# Fitting a Helical Minibinder to Cytochrome c

A binder for this site on a class I cytochrome c from Burkholderiales faced a problem of mixed chemistry. Across the target's helices and loops, nonpolar side chains lay beside charged groups and exposed backbone. Covering nonpolar surface generally favors association, whereas burying a polar group costs energy unless a new partner replaces the water it loses.

Target sequence: MKLNILSCAFVLAASGMSGVHAEDTAAMTDFVRGNGCFSCHSATEKIVGPSFQSISSKYAADKDAVPTLAQSIKNGSTGKWGSRVAMPPHQNISNEDLTKLAKWVLSQKP

Starting binder, 76 residues long: DERRRRVRRQMRQHLRIYNRILRQLLRLRREAAERRRRRRGGQQQEEDEEEEEELEELIRRLSQNFDEQMRQIQQQ

Predicted structure:
């Protein structure tokens, strides 16, 4: 009796997790586009700013990556990637949404 | 509808950022050209020429990406 209950719950949880992630990613991509991030960034190629994959790789082992990226998005940044071109600030974005954006950038892997 | 309003907002935001970044790149290119004129010769002149070439490539990438993003935004 207990084994059957555990098996059913495990299978259902795995299936639900896959569907939820796909929907959330599309909504976040629209939010990222709406903030103008694709003007200087792409997932795989450097434009003026580094690719999101390069950012994700640079911070992959950094336990403070999320707050660090959120601060860079909010306040802008200069020189972190060897360029004098400044990323503009986005001070109108809420701290919750800055955290979501930072997590989305870190999810951009090869 | 809401899609058309979203498209207009995205186009305005993309254009605003594009213009801001282009102005920075053009300023940096002028500064590198001025340094190249003052330094005349040697490794320092070669480094300034390389910086100018890198900045020109960034301007090309920015412009090409602007056109691509505007097409994608309009196709939503």
């Amino acid at each position: 009796m207990k084994l059957n209950i555990l098996s059913c719950a495990f299978v259902l949880a795995a299936s639900g997790m896959s569907g939820v992630h796909a929907e959330d990613t599309a909504a976040m991509t629209d939010f990222v586009r709406g903030n103008g991030c694709f003007s200087c960034h792409s997932a795989t190629e450097k434009i003026v700013g580094p690719s999101f994959q390069s950012i994700s790789s640079k911070y992959a082992a950094d336990k403070d990556a999320v707050p660090t990226l959120a601060q860079s998005i909010k306040n802008g940044s200069t020189g972190k990637w060897g360029s004098r071109v400044a990323m503009p600030p986005h001070q109108n974005i809420s701290n919750e949404d800055l955290t979501k954006l930072a997590k989305w950038v870190l999810s951009q892997k090869p | 509808d809401e899609r058309r309003r979203r498209v207009r907002r995205q186009m305005r935001q993309h254009l605003r950022i594009y213009n801001r970044i282009l102005r920075q790149l053009l300023r940096l290119r002028r500064e590198a050209a001025e340094r190249r004129r003052r330094r005349r010769g040697g490794q320092q002149q070669e480094e300034d020429e390389e910086e100018e070439e890198e900045l020109e490539e960034l301007i090309r990438r920015l412009s090409q990406n602007f056109d691509e993003q505007m097409r994608q935004i309009q196709q939503q």

All structures here were computed rather than measured, so every effect on binding is a prediction. Residues belong to the binder unless marked as the target's.

## 1. Ile17→Met

Ile17, in helix 1, rested against target Gly36 and Ser39. The Ile17→Met variant was predicted to bind better than the starting design and became the running best.

Methionine kept target Ser39 and reached target Pro88, although Gln10 lost target Gly34 and Ile21 lost target Val85. The longer, unbranched side chain probably spanned the gap between target helix and loop more easily.

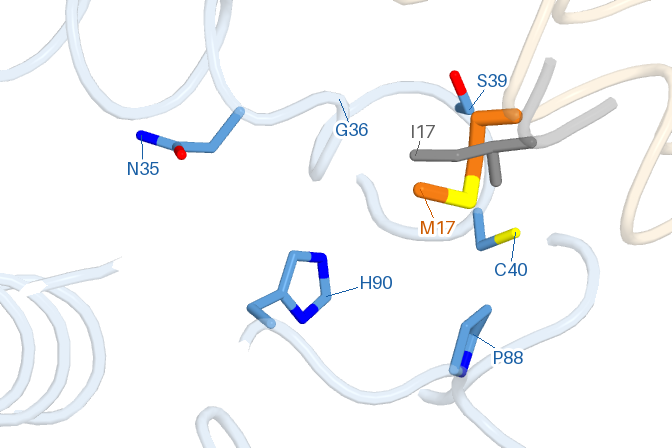
Ile17→Met near target Gly36, Ser39 and Pro88, with the old side chain gray, the new one orange and target residues blue. These views use one predicted model apiece and draw its polar contacts as dashes; the text counts only contacts that most of the models share.

## 2. Leu58→Val and Ile73→Leu

In helix 2, Leu58 grazed target Lys46, Ile47, Val48 and Val85, while Ile73 leaned on target Arg33. Once both mutations were introduced, the modelled interaction weakened, and they were discarded.

Val58 settled against target Val48, but Leu73 scarcely reached target Arg33, and Gln69 lost target Phe38. Looser packing near the end of helix 2 may have outweighed the gain.

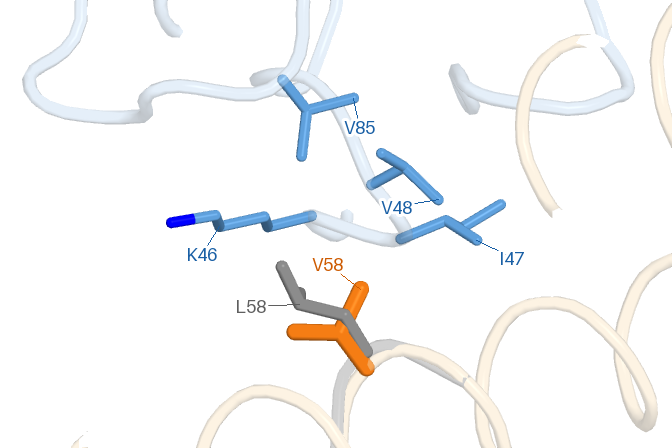
Leu58→Val beside target Lys46, Ile47, Val48 and Val85.

## 3. His14→Leu and Ile21→Thr

In helix 1, His14 hydrogen-bonded to the target's Ser39 and Arg33 backbone and touched its Gly36 and Phe38. Ile21 contacted target Cys40, Val48 and Pro88. The binder bearing both mutations outperformed the running best in the prediction and replaced it.

Leu14 lay against target Ser39, Thr21 retained target Cys40 and Val48, and Arg6 gained packing against target Asp30. Leucine may have been cheaper to bury than histidine, despite the lost hydrogen bonds, but neither mutation was tested alone.

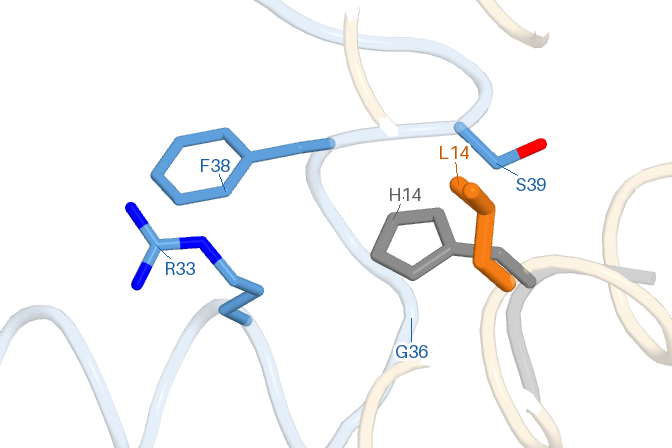
His14→Leu among target Arg33, Gly36, Phe38 and Ser39.

## 4. Gln13→Tyr, Arg20→Leu and Asn65→Met

Gln13 and Arg20, in helix 1, touched target Gly34 and Pro88, respectively. Asn65, in helix 2, met target Ile47 and hydrogen-bonded to the backbone of target Phe38 and Ser39. This variant was dropped, with far worse predicted binding.

Tyr13 gained a hydrogen bond to target His90, and Leu20 stayed on target Pro88. Met65 contacted target Phe38 and Ile47 but could not donate asparagine's hydrogen bonds. Depriving that backbone of its partner was a plausible cause, though the other mutations may have contributed.

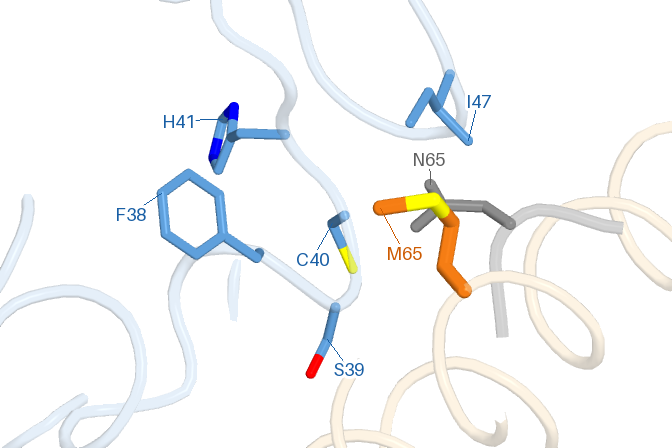
Asn65→Met near target Phe38, Ser39 and Ile47.

## 5. Arg6→Asn and Leu25→Gln

In helix 1, Arg6 formed a salt bridge with target Asp30, and Leu25 covered target Val85. With these mutations in place, the predicted interaction weakened sharply, so neither was kept.

Asn6 made no lasting contact, while Gln25 set a polar amide against the nonpolar valine. Either the lost arginine contacts or this mismatch could have been responsible.

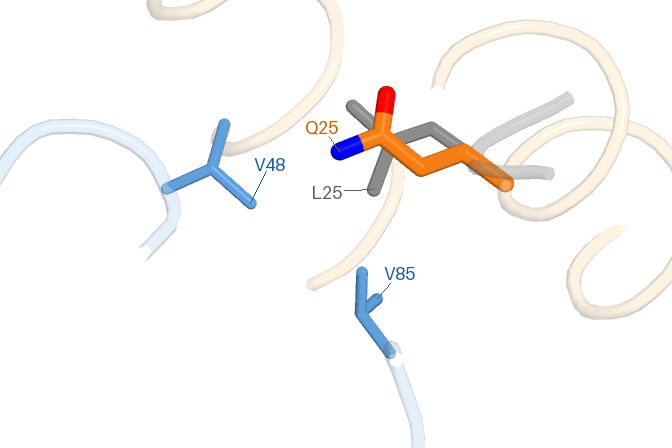
Leu25→Gln beside target Val48 and Val85.

## 6. Leu14→Asp

Leu14 sat against target Ser39. The binder bearing Leu14→Asp was computed to underperform the running best and was set aside.

Asp14 hydrogen-bonded to that serine, while Arg6, Gln13 and Met17 lost packing against target Asp30, Gly34 and Gly36, respectively. The new bond probably failed to repay the cost of stripping water from a carboxylate.

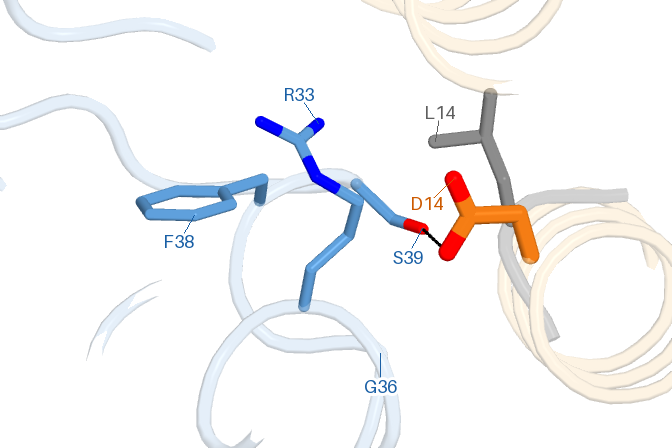
Leu14→Asp near target Arg33, Gly36, Phe38 and Ser39.

## 7. Gln10→Leu and Glu51→Gln

Gln10, in helix 1, hydrogen-bonded to target Asp30 and touched target Arg33. Glu51, in helix 2, formed a salt bridge with target Arg84. The variant was predicted to bind worse and was dropped.

Leu10 kept only target Arg33, and neutral Gln51 hardly met target Arg84. Each mutation removed a polar partner from a charged target residue, which likely accounted for the decline.

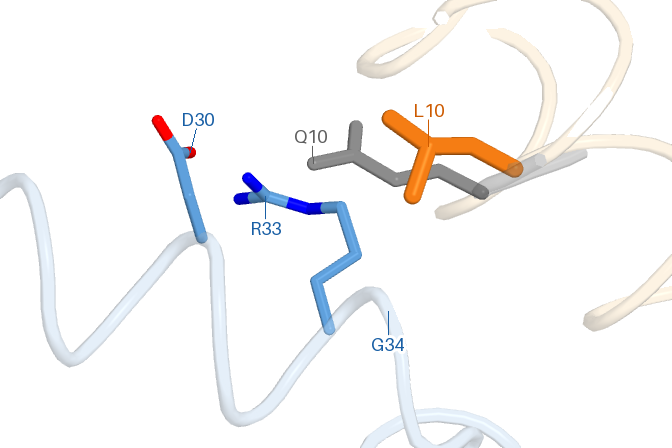
Gln10→Leu beside target Asp30, Arg33 and Gly34.

## 8. Gln24→His, Leu28→Met and Glu51→Ile

Gln24 and Leu28, in helix 1, both touched target Val85, and Gln24 hydrogen-bonded to the backbone of target Ala86. Glu51 paired with target Arg84. Once the three mutations were made, the modelled interaction weakened greatly, and the running best stood.

His24 lost the backbone bond. Met28 and Ile51 both contacted target Arg84, but neither could balance its charge. Added nonpolar contact apparently could not replace the polar attachments to this loop.

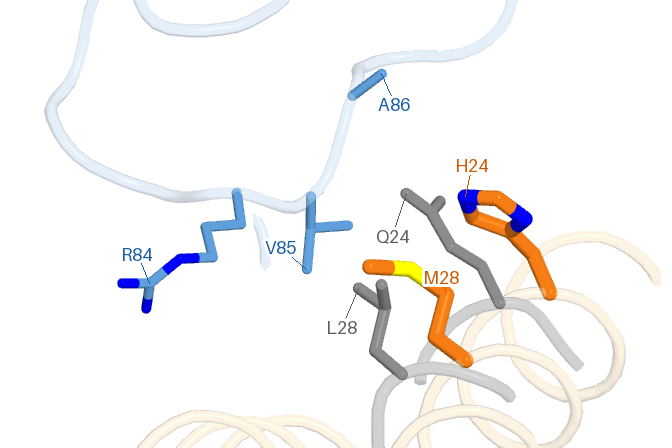
Gln24→His and Leu28→Met along target Arg84, Val85 and Ala86.

## 9. Leu14→Val and Glu51→Gln

Leu14 contacted target Ser39, and Glu51 bridged to target Arg84. The binder carrying this pair fell short of the running best in predicted binding and was not retained.

Val14 made a backbone hydrogen bond to target Ser39, while Gln51 gave up the salt bridge. That loss, shared with designs 7 and 8, suggested that the negative charge mattered, although Glu51 was never changed alone.

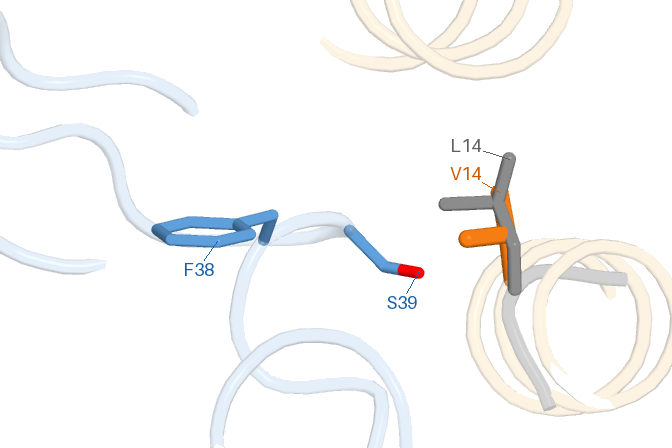
Leu14→Val next to target Phe38 and Ser39.

## 10. Gln13→Ala, Glu49→Ala and Leu58→Asp

Gln13 touched target Gly34. In helix 2, Glu49 had no stable target contact, and Leu58 skimmed target Lys46, Ile47, Val48 and Val85. This variant was a keeper, with better predicted binding, and all three mutations were carried forward.

Ala13 still met target Gly34, Ala49 made no contact, and Asp58 remained peripheral. Elsewhere, Met17 gained target Ser39, Leu25 gained target Val48, and Arg61 gained target Lys46. A smaller residue 13 may have let the helix settle, or Asp58 may have favored the nearby lysine, but the contacts identified no single cause.

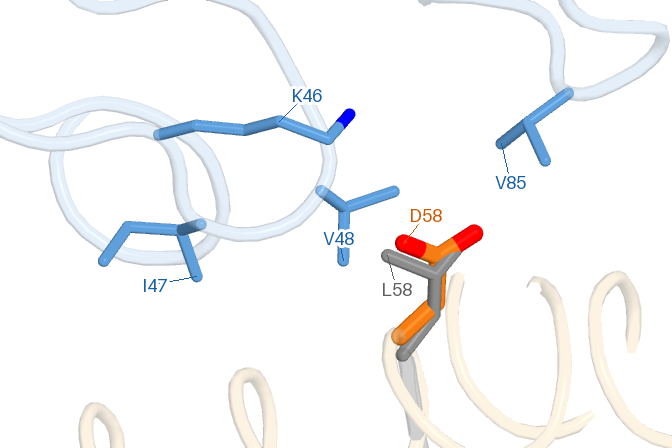
Leu58→Asp near target Lys46, Ile47, Val48 and Val85.

## 11. Arg20→Ile

Arg20 lay against target Pro88. After Arg20→Ile was introduced, the predicted interaction persisted essentially unaltered, and arginine stayed.

Isoleucine touched the same proline, suggesting that this contact needed hydrocarbon surface more than charge.

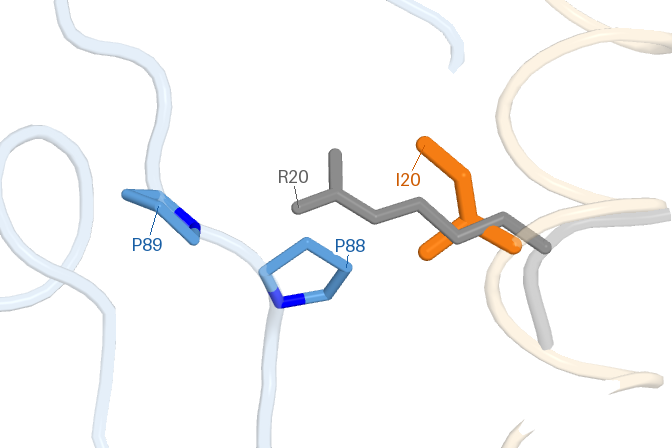
Arg20→Ile beside target Pro88 and Pro89.

## 12. Gln72→Ile

Gln72, in helix 2, had no persistent target partner. The binder bearing Gln72→Ile was predicted to perform like the running best and was not adopted.

Ile72 only brushed target Arg33, probably burying too little surface to matter.

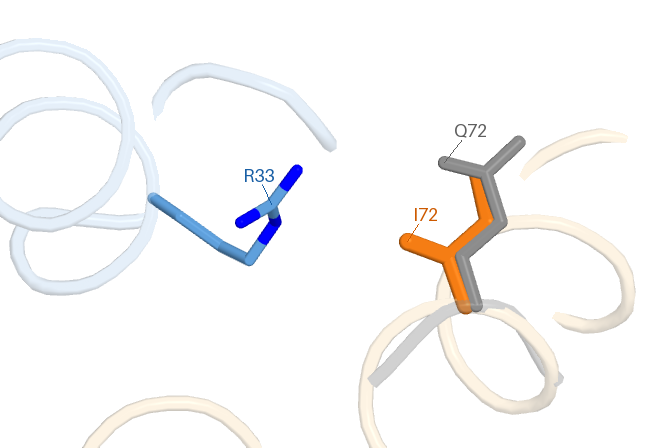
Gln72→Ile near target Arg33.

## 13. Glu50→Ala

Glu50, also in helix 2, made no lasting contact with the target. The Glu50→Ala variant brought no clear predicted gain or loss and was left behind.

Ala50 made no contact either. Unlike neighboring Glu51, this glutamate had no salt bridge with the target to lose.

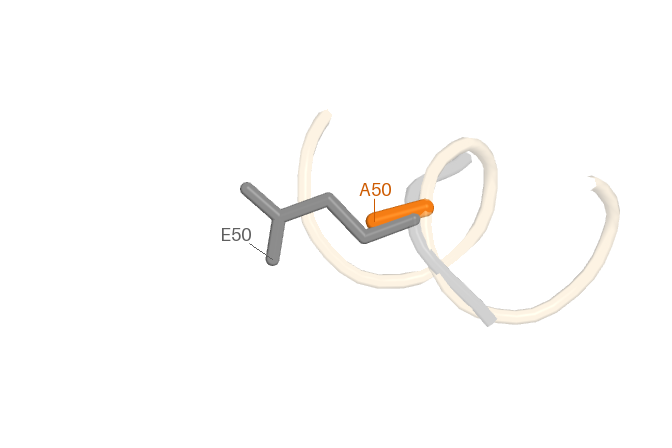
Glu50→Ala, with no target residue close enough to be drawn.

## 14. Arg20→Ile and Gln64→Ala

Arg20 touched target Pro88, whereas Gln64, in helix 2, lacked a regular target contact. With both mutations introduced, the computed interaction stayed about the same, and neither was kept.

Ile20 again met the proline, and Ala64 found no partner, consistent with both positions tolerating change.

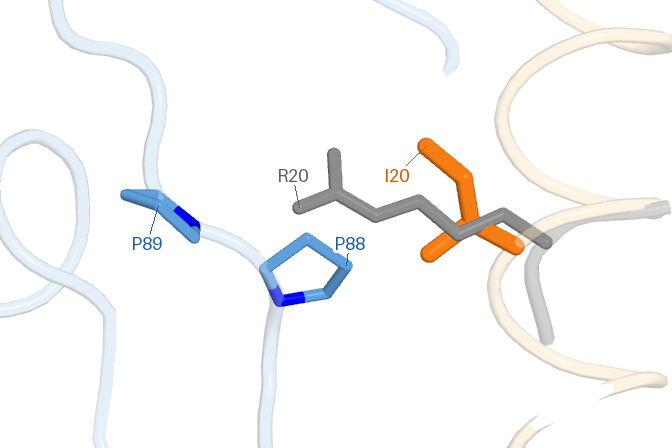
Arg20→Ile alongside target Pro88 and Pro89.

## 15. Asp67→Pro

Asp67, in helix 2, did not steadily engage the target. The binder bearing Asp67→Pro roughly matched the running best in the prediction and did not replace it.

Pro67 made no contact, and Arg6 lost its salt bridge to target Asp30, suggesting that this bridge alone did not explain design 5. Proline usually disrupts helices, and the contacts did not explain why it was tolerated.

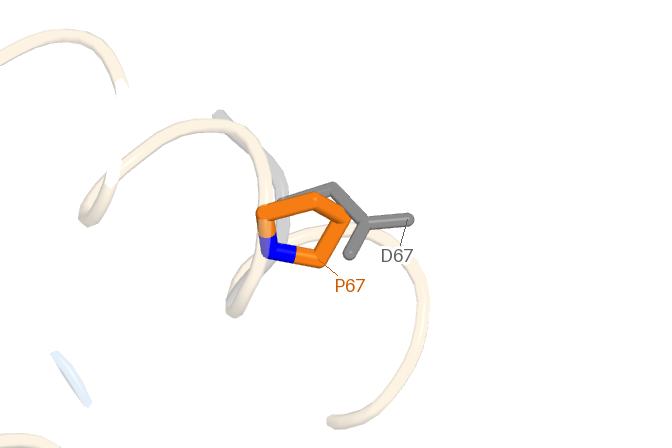
Asp67→Pro, with no target residue near enough to show.

## 16. Gln10→Phe, Leu14→Trp and Leu28→Arg

Gln10 hydrogen-bonded to target Asp30, Leu14 touched target Ser39, and Leu28 covered target Arg84 and Val85. The variant was predicted to bind far worse and was dropped.

Phe10 spread over target Asp30, Arg33 and Gly34 without the hydrogen bond, and Trp14 still contacted only target Ser39. Arg28 traded packing for a hydrogen bond to the backbone of target Arg84. Aromatic bulk, or positive charge beside that arginine, may have unsettled helix 1.

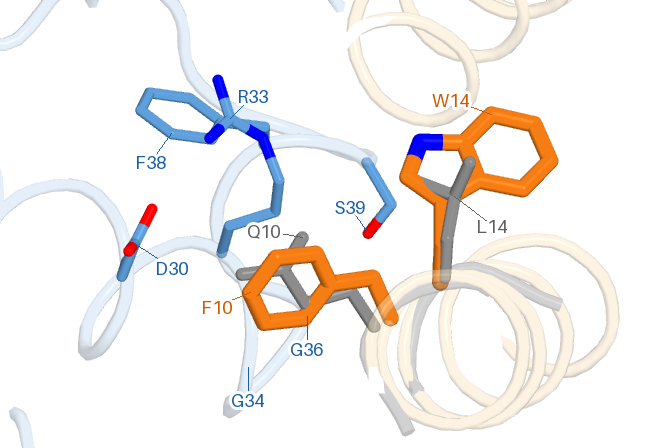
Gln10→Phe and Leu14→Trp near target Asp30, Arg33, Gly34 and Ser39.

## What this target wanted from a binder

Design 10 was the overall best, with far better predicted binding than the start. It carried Gln13→Ala, His14→Leu, Ile17→Met, Ile21→Thr, Glu49→Ala and Leu58→Asp.

Final sequence: DERRRRVRRQMRALLRMYNRTLRQLLRLRREAAERRRRRRGGQQQEEDAEEEEELEEDIRRLSQNFDEQMRQIQQQ

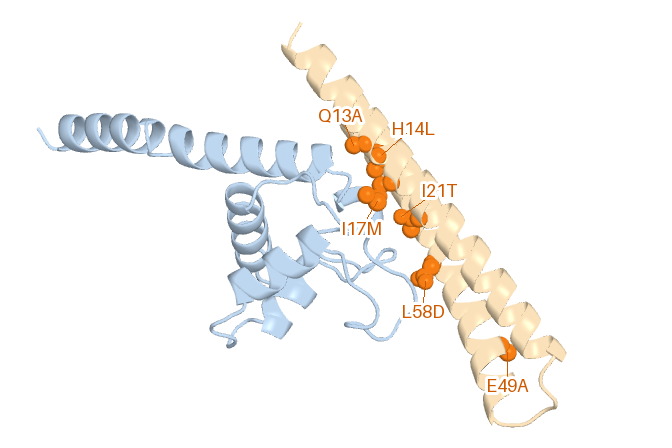
The final complex, with the target pale blue, the binder pale orange and side chains that differ from the start as orange spheres.

The predictions favored a largely nonpolar face on helix 1: leucine at 14 against target Ser39, flexible methionine at 17 reaching target Pro88, and leucines at 25 and 28 over target Val85. Compact Ala13 and Thr21 fitted alongside them, though neither was tested alone.

Around that face, the favored designs kept matched polar partners. These were Arg6 and Gln10 for target Asp30, acidic Glu51 for target Arg84, and the amides of Gln24 and Asn65 for the target backbone. Support for each came from combined mutations, so their individual weights remained uncertain.

The predictions disfavored aspartate at 14, along with combinations that traded those polar partners for hydrocarbon, put large aromatics at 10 and 14, or made 25 or 28 polar. The substitutions at 50, 64, 67 and 72, like isoleucine at 20, offered no predicted advantage.